# A nanobody against an Alr4036-family FMN-binding domain

The target is the pyridoxamine 5'-phosphate oxidase Alr4036 family FMN-binding domain-containing protein from Ignavibacteriota, and the binder is a nanobody. Residues are numbered sequentially along each chain.

Target sequence: MTLNVKKELEQNTLTLEKVLTSIWELISDGAVNSNKPFHTPVIGTVSNDSAKIRTVVLRKFDLEKLLLIFHADIRSNKIQELIENSNLSWLFYDPTERIQVRILSTAIILTEGELFETQWNSNQLMSRRCYTITEKPGTITKFPSSGIPNQFVERLITESESELGKNNFAVAASRIKSINWLFLKSNGNISAEFNFTENGIIQN

Starting nanobody sequence: QVQLVESGGGLVQPGGRLRLSCAASGFTFKIAKMQWYRQSPGTERELVAAIIVINGKTDYGDSVKGRFTISRDNAKTTVYLEMNSLKPEDTATYYCSAKANWSEYWGRGTQVTVSS

A model of the two together, with the target as the first chain:
Amino acid sequence: MTLNVKKELEQNTLTLEKVLTSIWELISDGAVNSNKPFHTPVIGTVSNDSAKIRTVVLRKFDLEKLLLIFHADIRSNKIQELIENSNLSWLFYDPTERIQVRILSTAIILTEGELFETQWNSNQLMSRRCYTITEKPGTITKFPSSGIPNQFVERLITESESELGKNNFAVAASRIKSINWLFLKSNGNISAEFNFTENGIIQN
Amino acid sequence: QVQLVESGGGLVQPGGRLRLSCAASGFTFKIAKMQWYRQSPGTERELVAAIIVINGKTDYGDSVKGRFTISRDNAKTTVYLEMNSLKPEDTATYYCSAKANWSEYWGRGTQVTVSS
Repeated sequence: MTLNVKKELEQNTLTLEKVLTSIWELISDGAVNSNKPFHTPVIGTVSNDSAKIRTVVLRKFDLEKLLLIFHADIRSNKIQELIENSNLSWLFYDPTERIQVRILSTAIILTEGELFETQWNSNQLMSRRCYTITEKPGTITKFPSSGIPNQFVERLITESESELGKNNFAVAASRIKSINWLFLKSNGNISAEFNFTENGIIQN
Repeated sequence: QVQLVESGGGLVQPGGRLRLSCAASGFTFKIAKMQWYRQSPGTERELVAAIIVINGKTDYGDSVKGRFTISRDNAKTTVYLEMNSLKPEDTATYYCSAKANWSEYWGRGTQVTVSS
């Protein structure tokens, strides 16, 4: 990250172009660095006029296509909700930098094709284990458990065993429609809005 | 390339029944939302029925609830609309649509005419 918002404000040199570049850098860094707060954003889905939220791992950001990607079990409520209503909101927050980024997007679900295969193959064998669970995510159980089949709890799984779970793997690819950026400061927040249309980016 | 091909329209008397079909190709059917819309001359298109292919969840327009049924055949990648107790106000061009790949796709439509 190269933008220092506090310094730019002191020097009266902050521009919307610098803000947008910083947003792309923060998201890109969050997608690859697990110790960054933009790695684990909150997403919001719509279900029967209700907003549903939870944390996901940002797995990839494609700047040229404006895609935000996460992985999930196709059986999960969030994937079923996105198939019914493709509207997807993202909330990123960095408490150290005091930056909030809210994104409106539309999502598609991938279960085959080049992007799906690339994303499946990028997972480590341990990460793939959760897709081998015989019960769907969110199943109410009498006892807390991982849900991992017993034959896999005590040992590492092989690549051939991990392929059993591939049928439950889904890639959510969301295309950015708009971004609201907010820098938190005690004497008044600074904000910017970016809208992405077929005819270009509309900045405010 | 996405294709949606409707069939099964025609002329029917009030109280009659028809079954529409929409054969789909060019996208992943199991994760699609499939829909039937209809439009009469001088009116806006209205949603008739929708189905979420993966779980079979359905939704219907108020004017057709209880009379029309949407269903799918995963092996044939086809969606059906069973229309019962047809009324003259059901006369319209019926369109199949699919939401896929960030786009909404439309068939060319099939005419349903309810008249004595």

Every structure and every binding outcome here is computed, the outcomes resting on the scored interface of a modelled complex; nothing is measured.

## CDR1 and CDR2 beside the target's helix

The first step makes two mutations, I31D/N55V. Shown here is the binder carrying both, which is predicted to underperform the parent sequence by a wide margin. In the parent sequence, I31 of CDR1 packs against the target's I83, on a helix, and I109, on a strand. N55 of CDR2 hydrogen-bonds to the target's helical Q80. The model gives no reliable placement for either new side chain. Aspartate probably suits this spot poorly because it sets a charge against two isoleucines, but the step cannot separate its effect from that of N55V. The parent sequence stays unchanged.

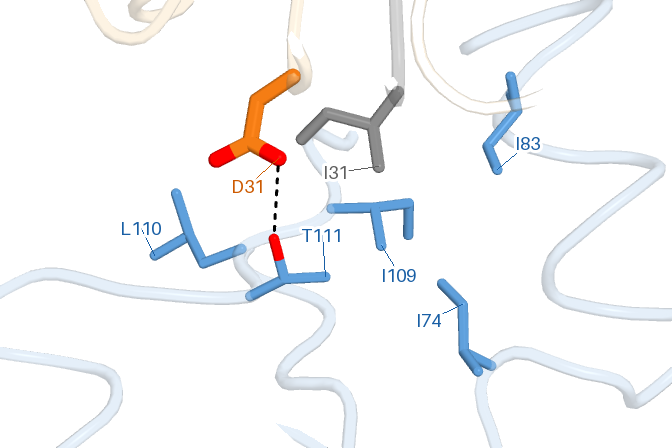
Close-up of I31D, with the old side chain in gray, the new one in orange and target residues including I83 and I109 in blue. Dashes in these pictures mark polar contacts in a single prediction; only those that persist from model to model count as bonds in the text.

The next step stays in CDR2 with I52R/K57R. For binding to the target, the pair is predicted to be severely harmful. I52 packs on the target's E84, while K57 packs on the same glutamate, forms a salt bridge with it and hydrogen-bonds to N48 in a nearby loop. Neither arginine is placed with confidence. Since arginine keeps lysine's positive charge, loss of charge at position 57 cannot be the reason, and the contacts offer no other. The parent sequence is kept.

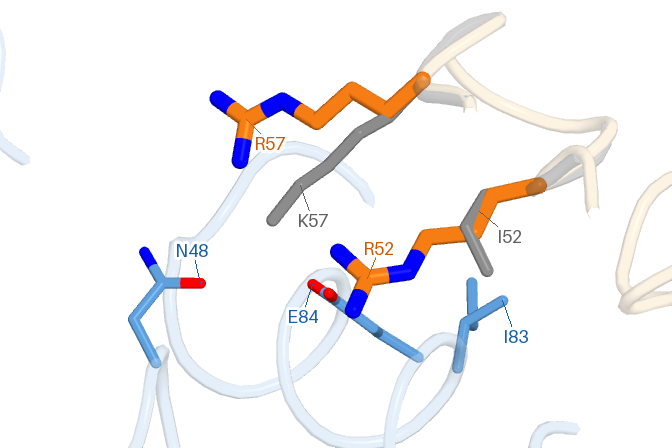
Close-up of I52R/K57R laid onto the earlier design's pose, near the target's N48, I83 and E84.

## CDR3 on the target's strands

W102V changes one residue of CDR3. With this mutation tried, binding to the target drops, per the model, by a clear but not extreme amount. W102 packs on the target's L67, T106, I108, A173 and R175, all on strands, and its side chain hydrogen-bonds to the backbone of T106. V102 keeps only slight contact with T106 and I108. The neighboring N101 now packs on the target's I108 and I109 and hydrogen-bonds to the backbone of I109, yet this does not make up the difference. The likely reason is size: valine is too small to cover what the tryptophan covers. W102 stays.

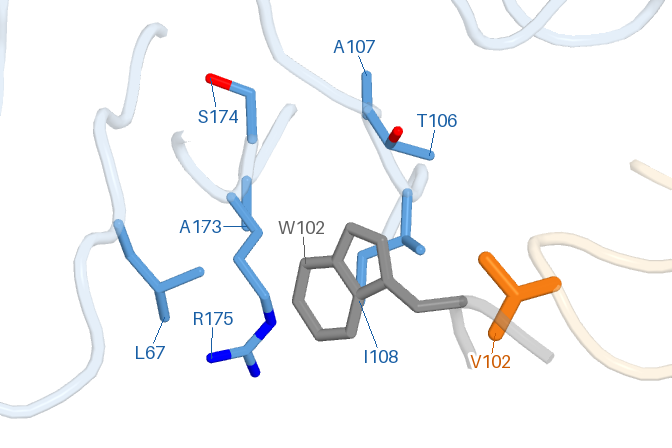
Close-up of W102V, near target residues including L67, T106, I108, A173 and R175.

## CDR1 and CDR2 again

A32W/K33N alters two neighbors in CDR1. The target bound by this variant is expected to associate far less readily than with the parent sequence. Both original residues sit lightly against the helix, A32 near the target's I83 and K33 near I83 and E84. The model cannot settle either replacement. Tryptophan is much larger than alanine and may not fit so close to the helix, though K33N could share the blame. Neither mutation is carried forward.

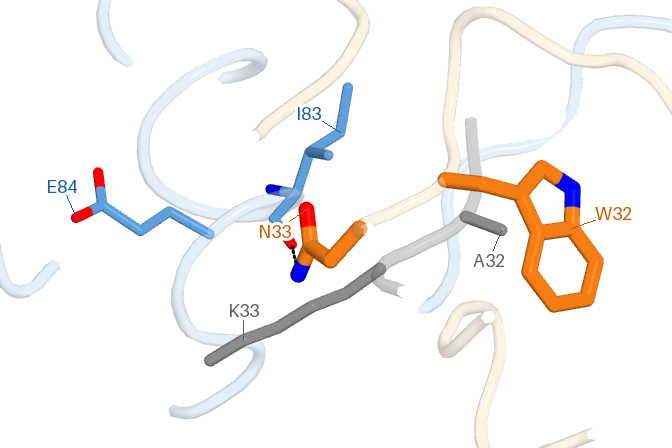
Close-up of A32W/K33N, near the target's I83 and E84.

N55G/K57R returns to two CDR2 positions already seen. The predicted outcome is a large loss of binding to the target. N55 hydrogen-bonds to the target's Q80, and K57 holds N48 and E84 as before; the new residues have no dependable pose. Glycine has no side chain with which to replace asparagine's hydrogen bond, which may account for part of the loss. K57R has again been tested only with a partner, so its own effect remains unknown. The parent sequence stands.

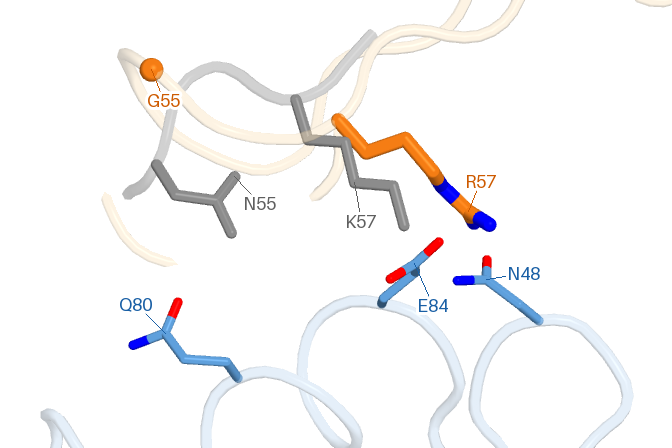
Close-up of N55G/K57R laid onto the earlier design's pose, near the target's N48, Q80 and E84.

## Position 101, next to the tryptophan

N101S is a single mutation in CDR3. Shown here is the binder carrying it, which is predicted to outperform the parent sequence, a clear gain. N101 only grazes the target's I108, and so does S101. The contacts therefore do not explain the improvement; serine is smaller than asparagine, but whether that matters here is not shown. S101 is carried forward into the parent sequence.

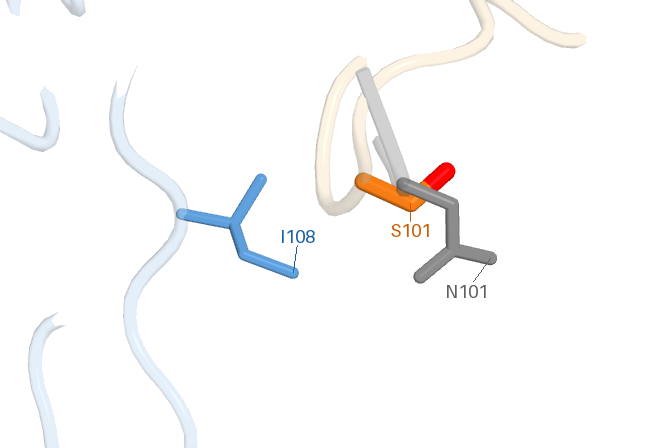
Close-up of N101S, near the target's I108.

I52P/S101T combines CDR2 and CDR3. For binding to the target, it is predicted to be strongly harmful. I52 packs on the target's E84 and S101 lightly touches I108, but neither new residue is modelled with confidence. Proline restricts the backbone, so it may disturb the shape of CDR2; threonine's contribution cannot be told apart. Both mutations are dropped.

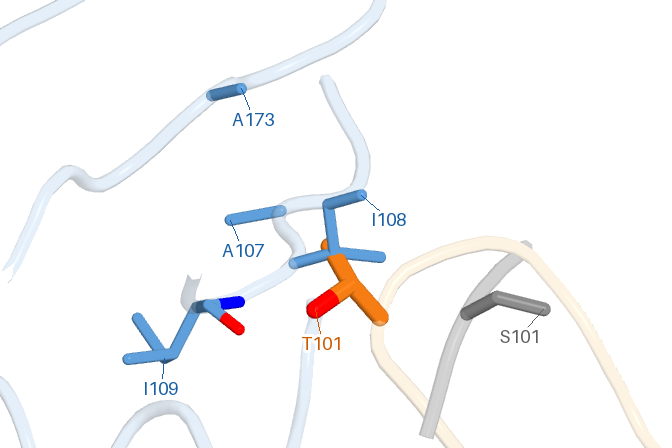
Close-up of S101T laid onto the earlier design's pose, near target residues including I108 and I109.

T28H/S101W pairs the start of CDR1 with CDR3. Tried together, the mutations make binding to the target drop steeply, per the model. T28 packs on and hydrogen-bonds to the target's E112, in a loop, while S101 makes its usual slight contact with I108. Both replacements lack a trustworthy pose. Tryptophan brings far more bulk than serine and may be hard to house beside W102, though histidine may also contribute. T28 and S101 remain.

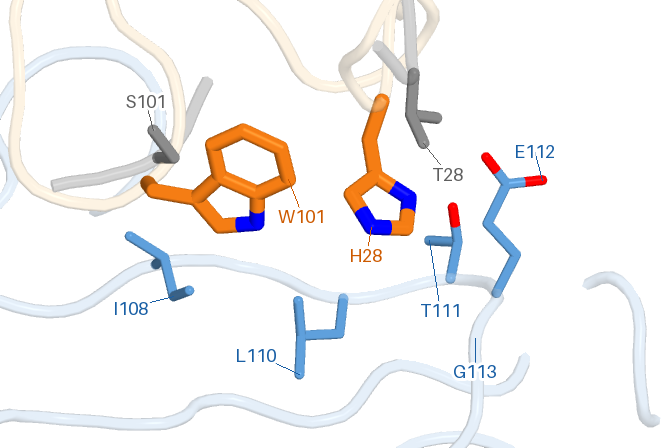
Close-up of T28H/S101W, near target residues including I108, T111 and E112.

## Hydrophobic side chains in the three loops

F29G removes an aromatic side chain from CDR1. The target bound by this variant is expected to associate far less readily than with the parent sequence. F29 has no steady contact with the target, and G29 is not confidently placed, so lost contact is not the explanation. Perhaps the phenylalanine supports the loop from within, and flexible glycine cannot. F29 is retained.

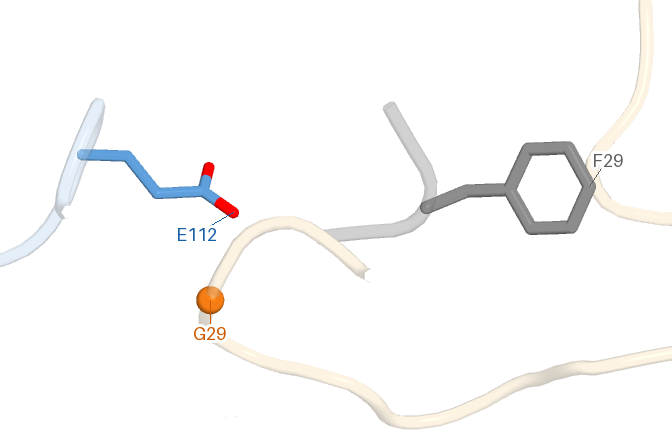
Close-up of F29G laid onto the earlier design's pose, with the target's E112 nearby.

I52L/I54V exchanges aliphatic residues in CDR2. The outcome is a predicted loss of binding to the target, plain rather than large. Where I52 packs on the target's E84, L52 packs on both I83 and E84. Where I54 packs on I74, V54 reaches I74, Q80 and I83. The modelled contacts thus widen while the predicted binding falls, and they do not explain why. The parent sequence keeps both isoleucines.

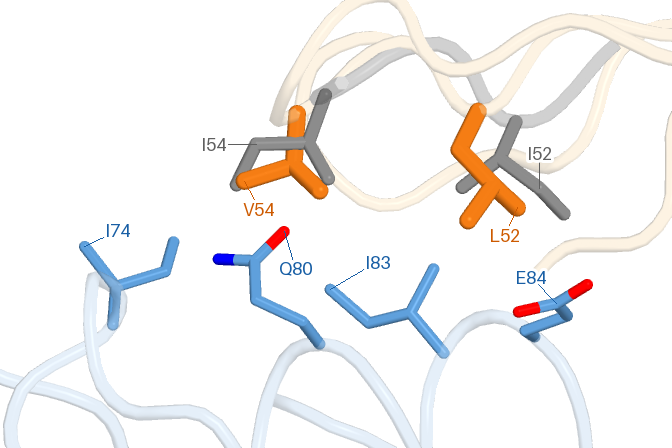
Close-up of I52L/I54V, near the target's I74, Q80, I83 and E84.

S101D/W102Y changes adjacent CDR3 residues. The predicted outcome is a large loss of binding to the target. D101 still only brushes I108. W102 packs on the target's L67, I108, A173 and R175 and hydrogen-bonds to T106, including its backbone; Y102 packs on T106, A107, I108 and R175 and hydrogen-bonds to the backbone of A173. Elsewhere, I54 loses its packing on I74. Tyrosine is aromatic but smaller, and it no longer packs on L67, a plausible part of the loss that D101 may share. Both changes are set aside.

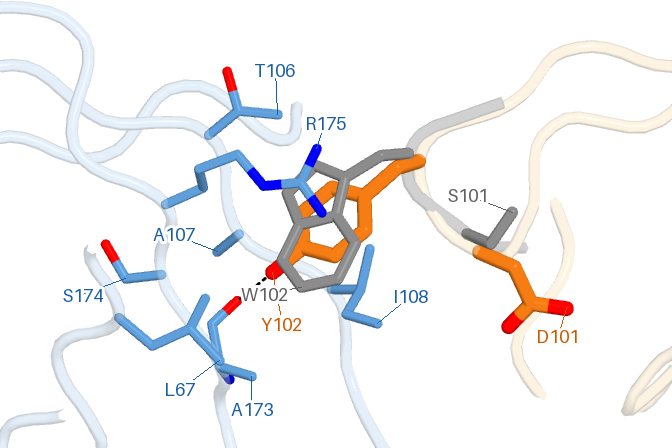
Close-up of S101D/W102Y, near target residues including L67, T106, I108, A173 and R175.

I31V/I54L makes two conservative changes, one in CDR1 and one in CDR2. Shown here is the binder carrying both, which is predicted to outperform the parent sequence clearly. I31 packs on the target's I83, and V31 packs on I83 and I109. I54 packs on I74, and L54 adds Q80 and I83. Broader hydrophobic contact may help, but V54 gains the same contacts in the losing I52L/I54V pair, so contact alone is no guarantee. Both mutations enter the parent sequence, without separate credit.

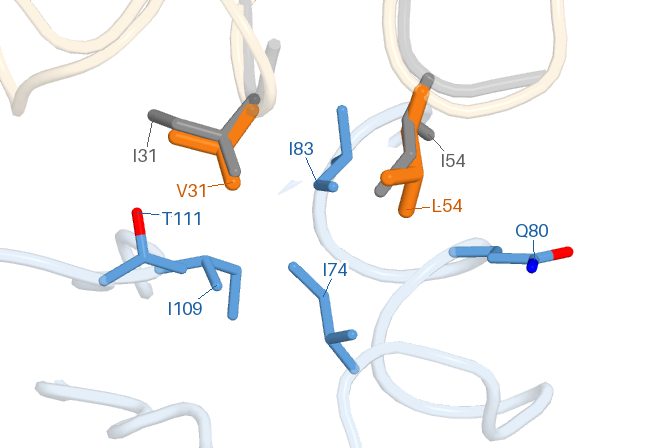
Close-up of I31V/I54L, near target residues including I74, Q80, I83 and I109.

K30F/V31L enlarges one CDR1 side chain and replaces another. For binding to the target, the pair is predicted to be very harmful. K30 loosely touches the target's I74, T111 and N167, whereas F30 packs on T111. V31 packs on I83 and I109, whereas L31 packs on I109 and T111. K57 also gains a hydrogen bond to N48. Losing the contact between position 31 and I83 may outweigh these gains, though the two mutations are not separated. K30 and V31 stay.

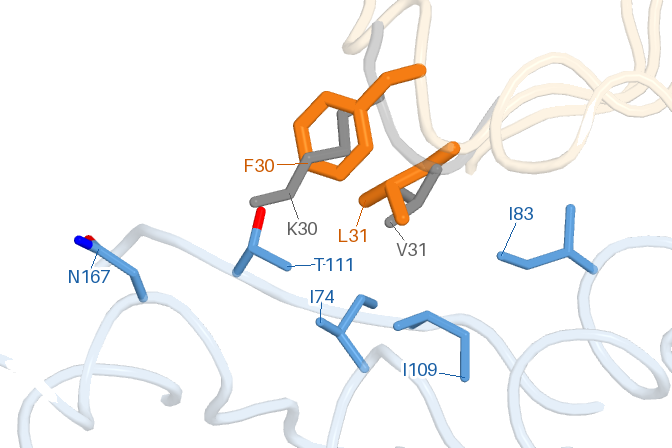
Close-up of K30F/V31L, near target residues including I74, I83, I109 and T111.

I52V/S103D joins a CDR2 change to one in CDR3. With both tried, binding to the target rises clearly, per the model. V52 packs on the target's I83 and E84 just as I52 does, and neither S103 nor D103 makes steady contact with the target. K57 gains a hydrogen bond to N48, but the same gain accompanies the failed K30F/V31L pair, so it is not a sufficient explanation. Both mutations are carried forward.

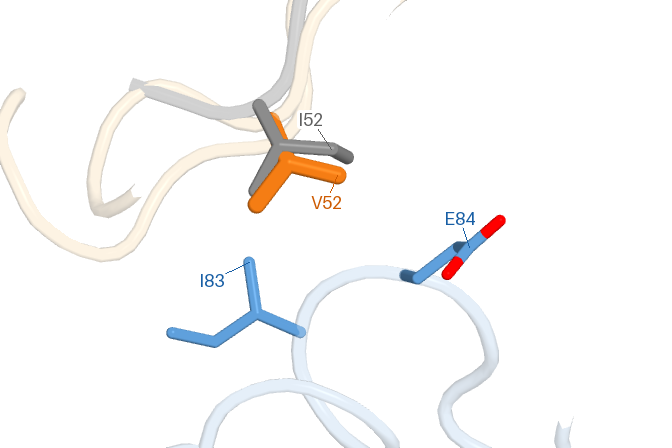
Close-up of I52V, near the target's I83 and E84.

## Anchors and their neighbors

L54V/W102K touches CDR2 and CDR3. The target bound by this variant is expected to associate far less readily than with the parent sequence. L54 packs on the target's I74 and I83, and W102 again covers L67, T106, I108, A173 and R175 while hydrogen-bonding to the backbone of T106. Neither new side chain has a reliable pose. Lysine lacks an aromatic surface and brings a positive charge toward the target's R175, a likely handicap, although L54V may add to it. Both original residues remain.

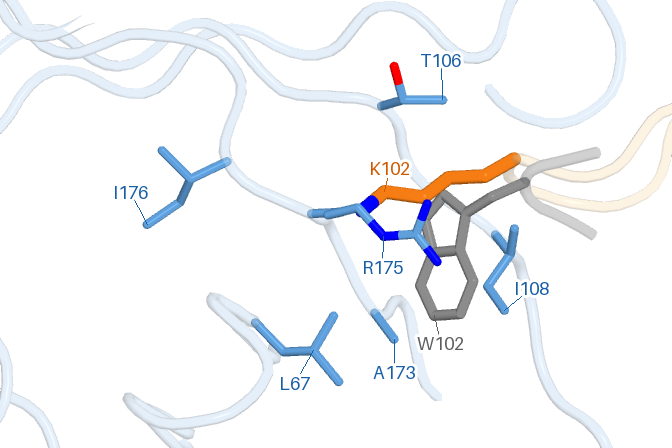
Close-up of W102K laid onto the earlier design's pose, near target residues including L67, T106, I108, A173 and R175.

A32S/A100L alters small residues in CDR1 and CDR3. The predicted outcome is a large loss of binding to the target. Position 32 still lightly touches I83, and position 100 still lightly touches I108. The visible change is elsewhere: K99 loses its hydrogen bond to the target's S86, in a loop. That may contribute, but it seems modest beside the size of the drop. Both alanines stay.

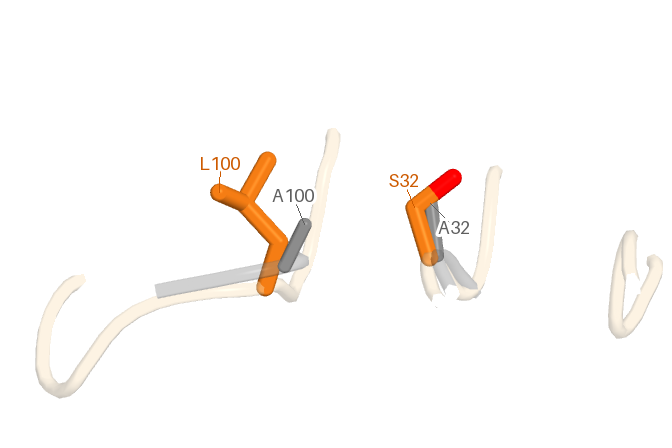
Close-up of A32S/A100L, with no target residue close enough to be drawn.

K57T/S101V again pairs CDR2 with CDR3. Shown here is the binder carrying both, which is predicted to underperform the parent sequence by a wide margin. K57 packs on the target's E84, forms a salt bridge with it and hydrogen-bonds to N48; T57 only grazes E84. V101, like S101, lightly touches I108. Threonine has no charge with which to answer the glutamate, which probably hurts, though S101V is not excluded as a cause. K57 and S101 remain.

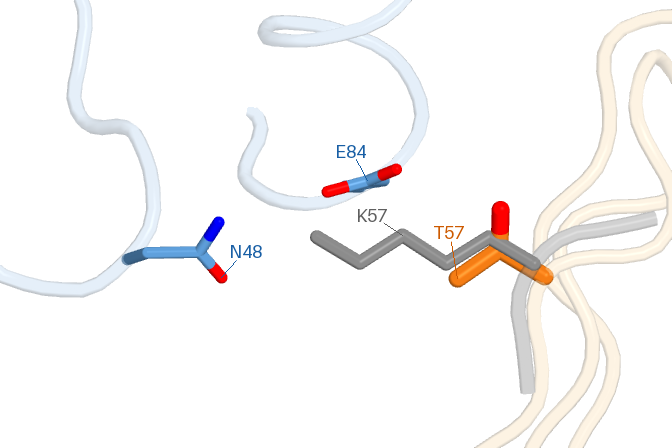
Close-up of K57T, near the target's N48 and E84.

The overall best is therefore the parent sequence carrying I31V, I52V, I54L, N101S and S103D. It is predicted to bind far better than the starting nanobody.

Final nanobody sequence: QVQLVESGGGLVQPGGRLRLSCAASGFTFKVAKMQWYRQSPGTERELVAAIVVLNGKTDYGDSVKGRFTISRDNAKTTVYLEMNSLKPEDTATYYCSAKASWDEYWGRGTQVTVSS

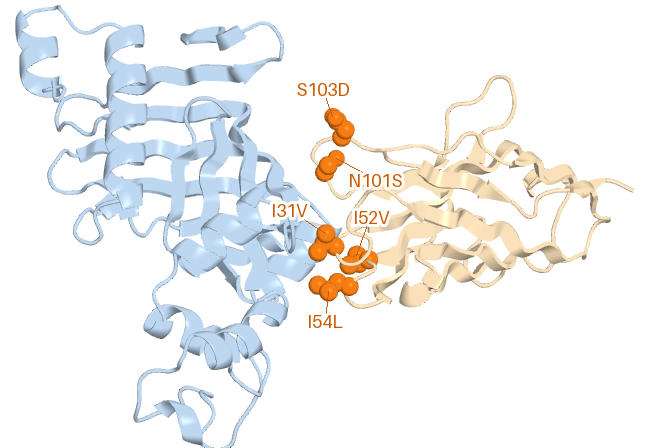
The whole final complex, with the target in pale blue, the binder in pale orange and the side chains that differ from the start as orange spheres.

## What this target wants from a binder

The predictions favor a large aromatic anchor in CDR3. W102 spans the target's strand residues L67, T106, I108, A173 and R175, and valine alone in its place is costly; tyrosine and lysine also fail, though in pairs. Beside it, a small residue is preferred at position 101: serine improves on asparagine by itself, while threonine, tryptophan, aspartate and valine appear only in losing pairs.

Against the target's helix, the predictions favor compact aliphatic residues in the binder: valine at 31 and 52, and leucine at 54. These arrive in winning pairs, so their individual worth is unsettled, and close relatives can still lose. At position 57, lysine answers E84 and N48; threonine and even arginine occur only in losing combinations. N55, bonded to Q80, and T28, bonded to E112, are also best left polar and unchanged, with the same caution about paired mutations.

Some positions matter without strong contact. Losing F29 alone is predicted to be very damaging, and changes at A32, K33 and A100 accompany large losses. The predictions advise against charge at position 31, bulk beside the tryptophan, and judging a mutation by its contacts alone.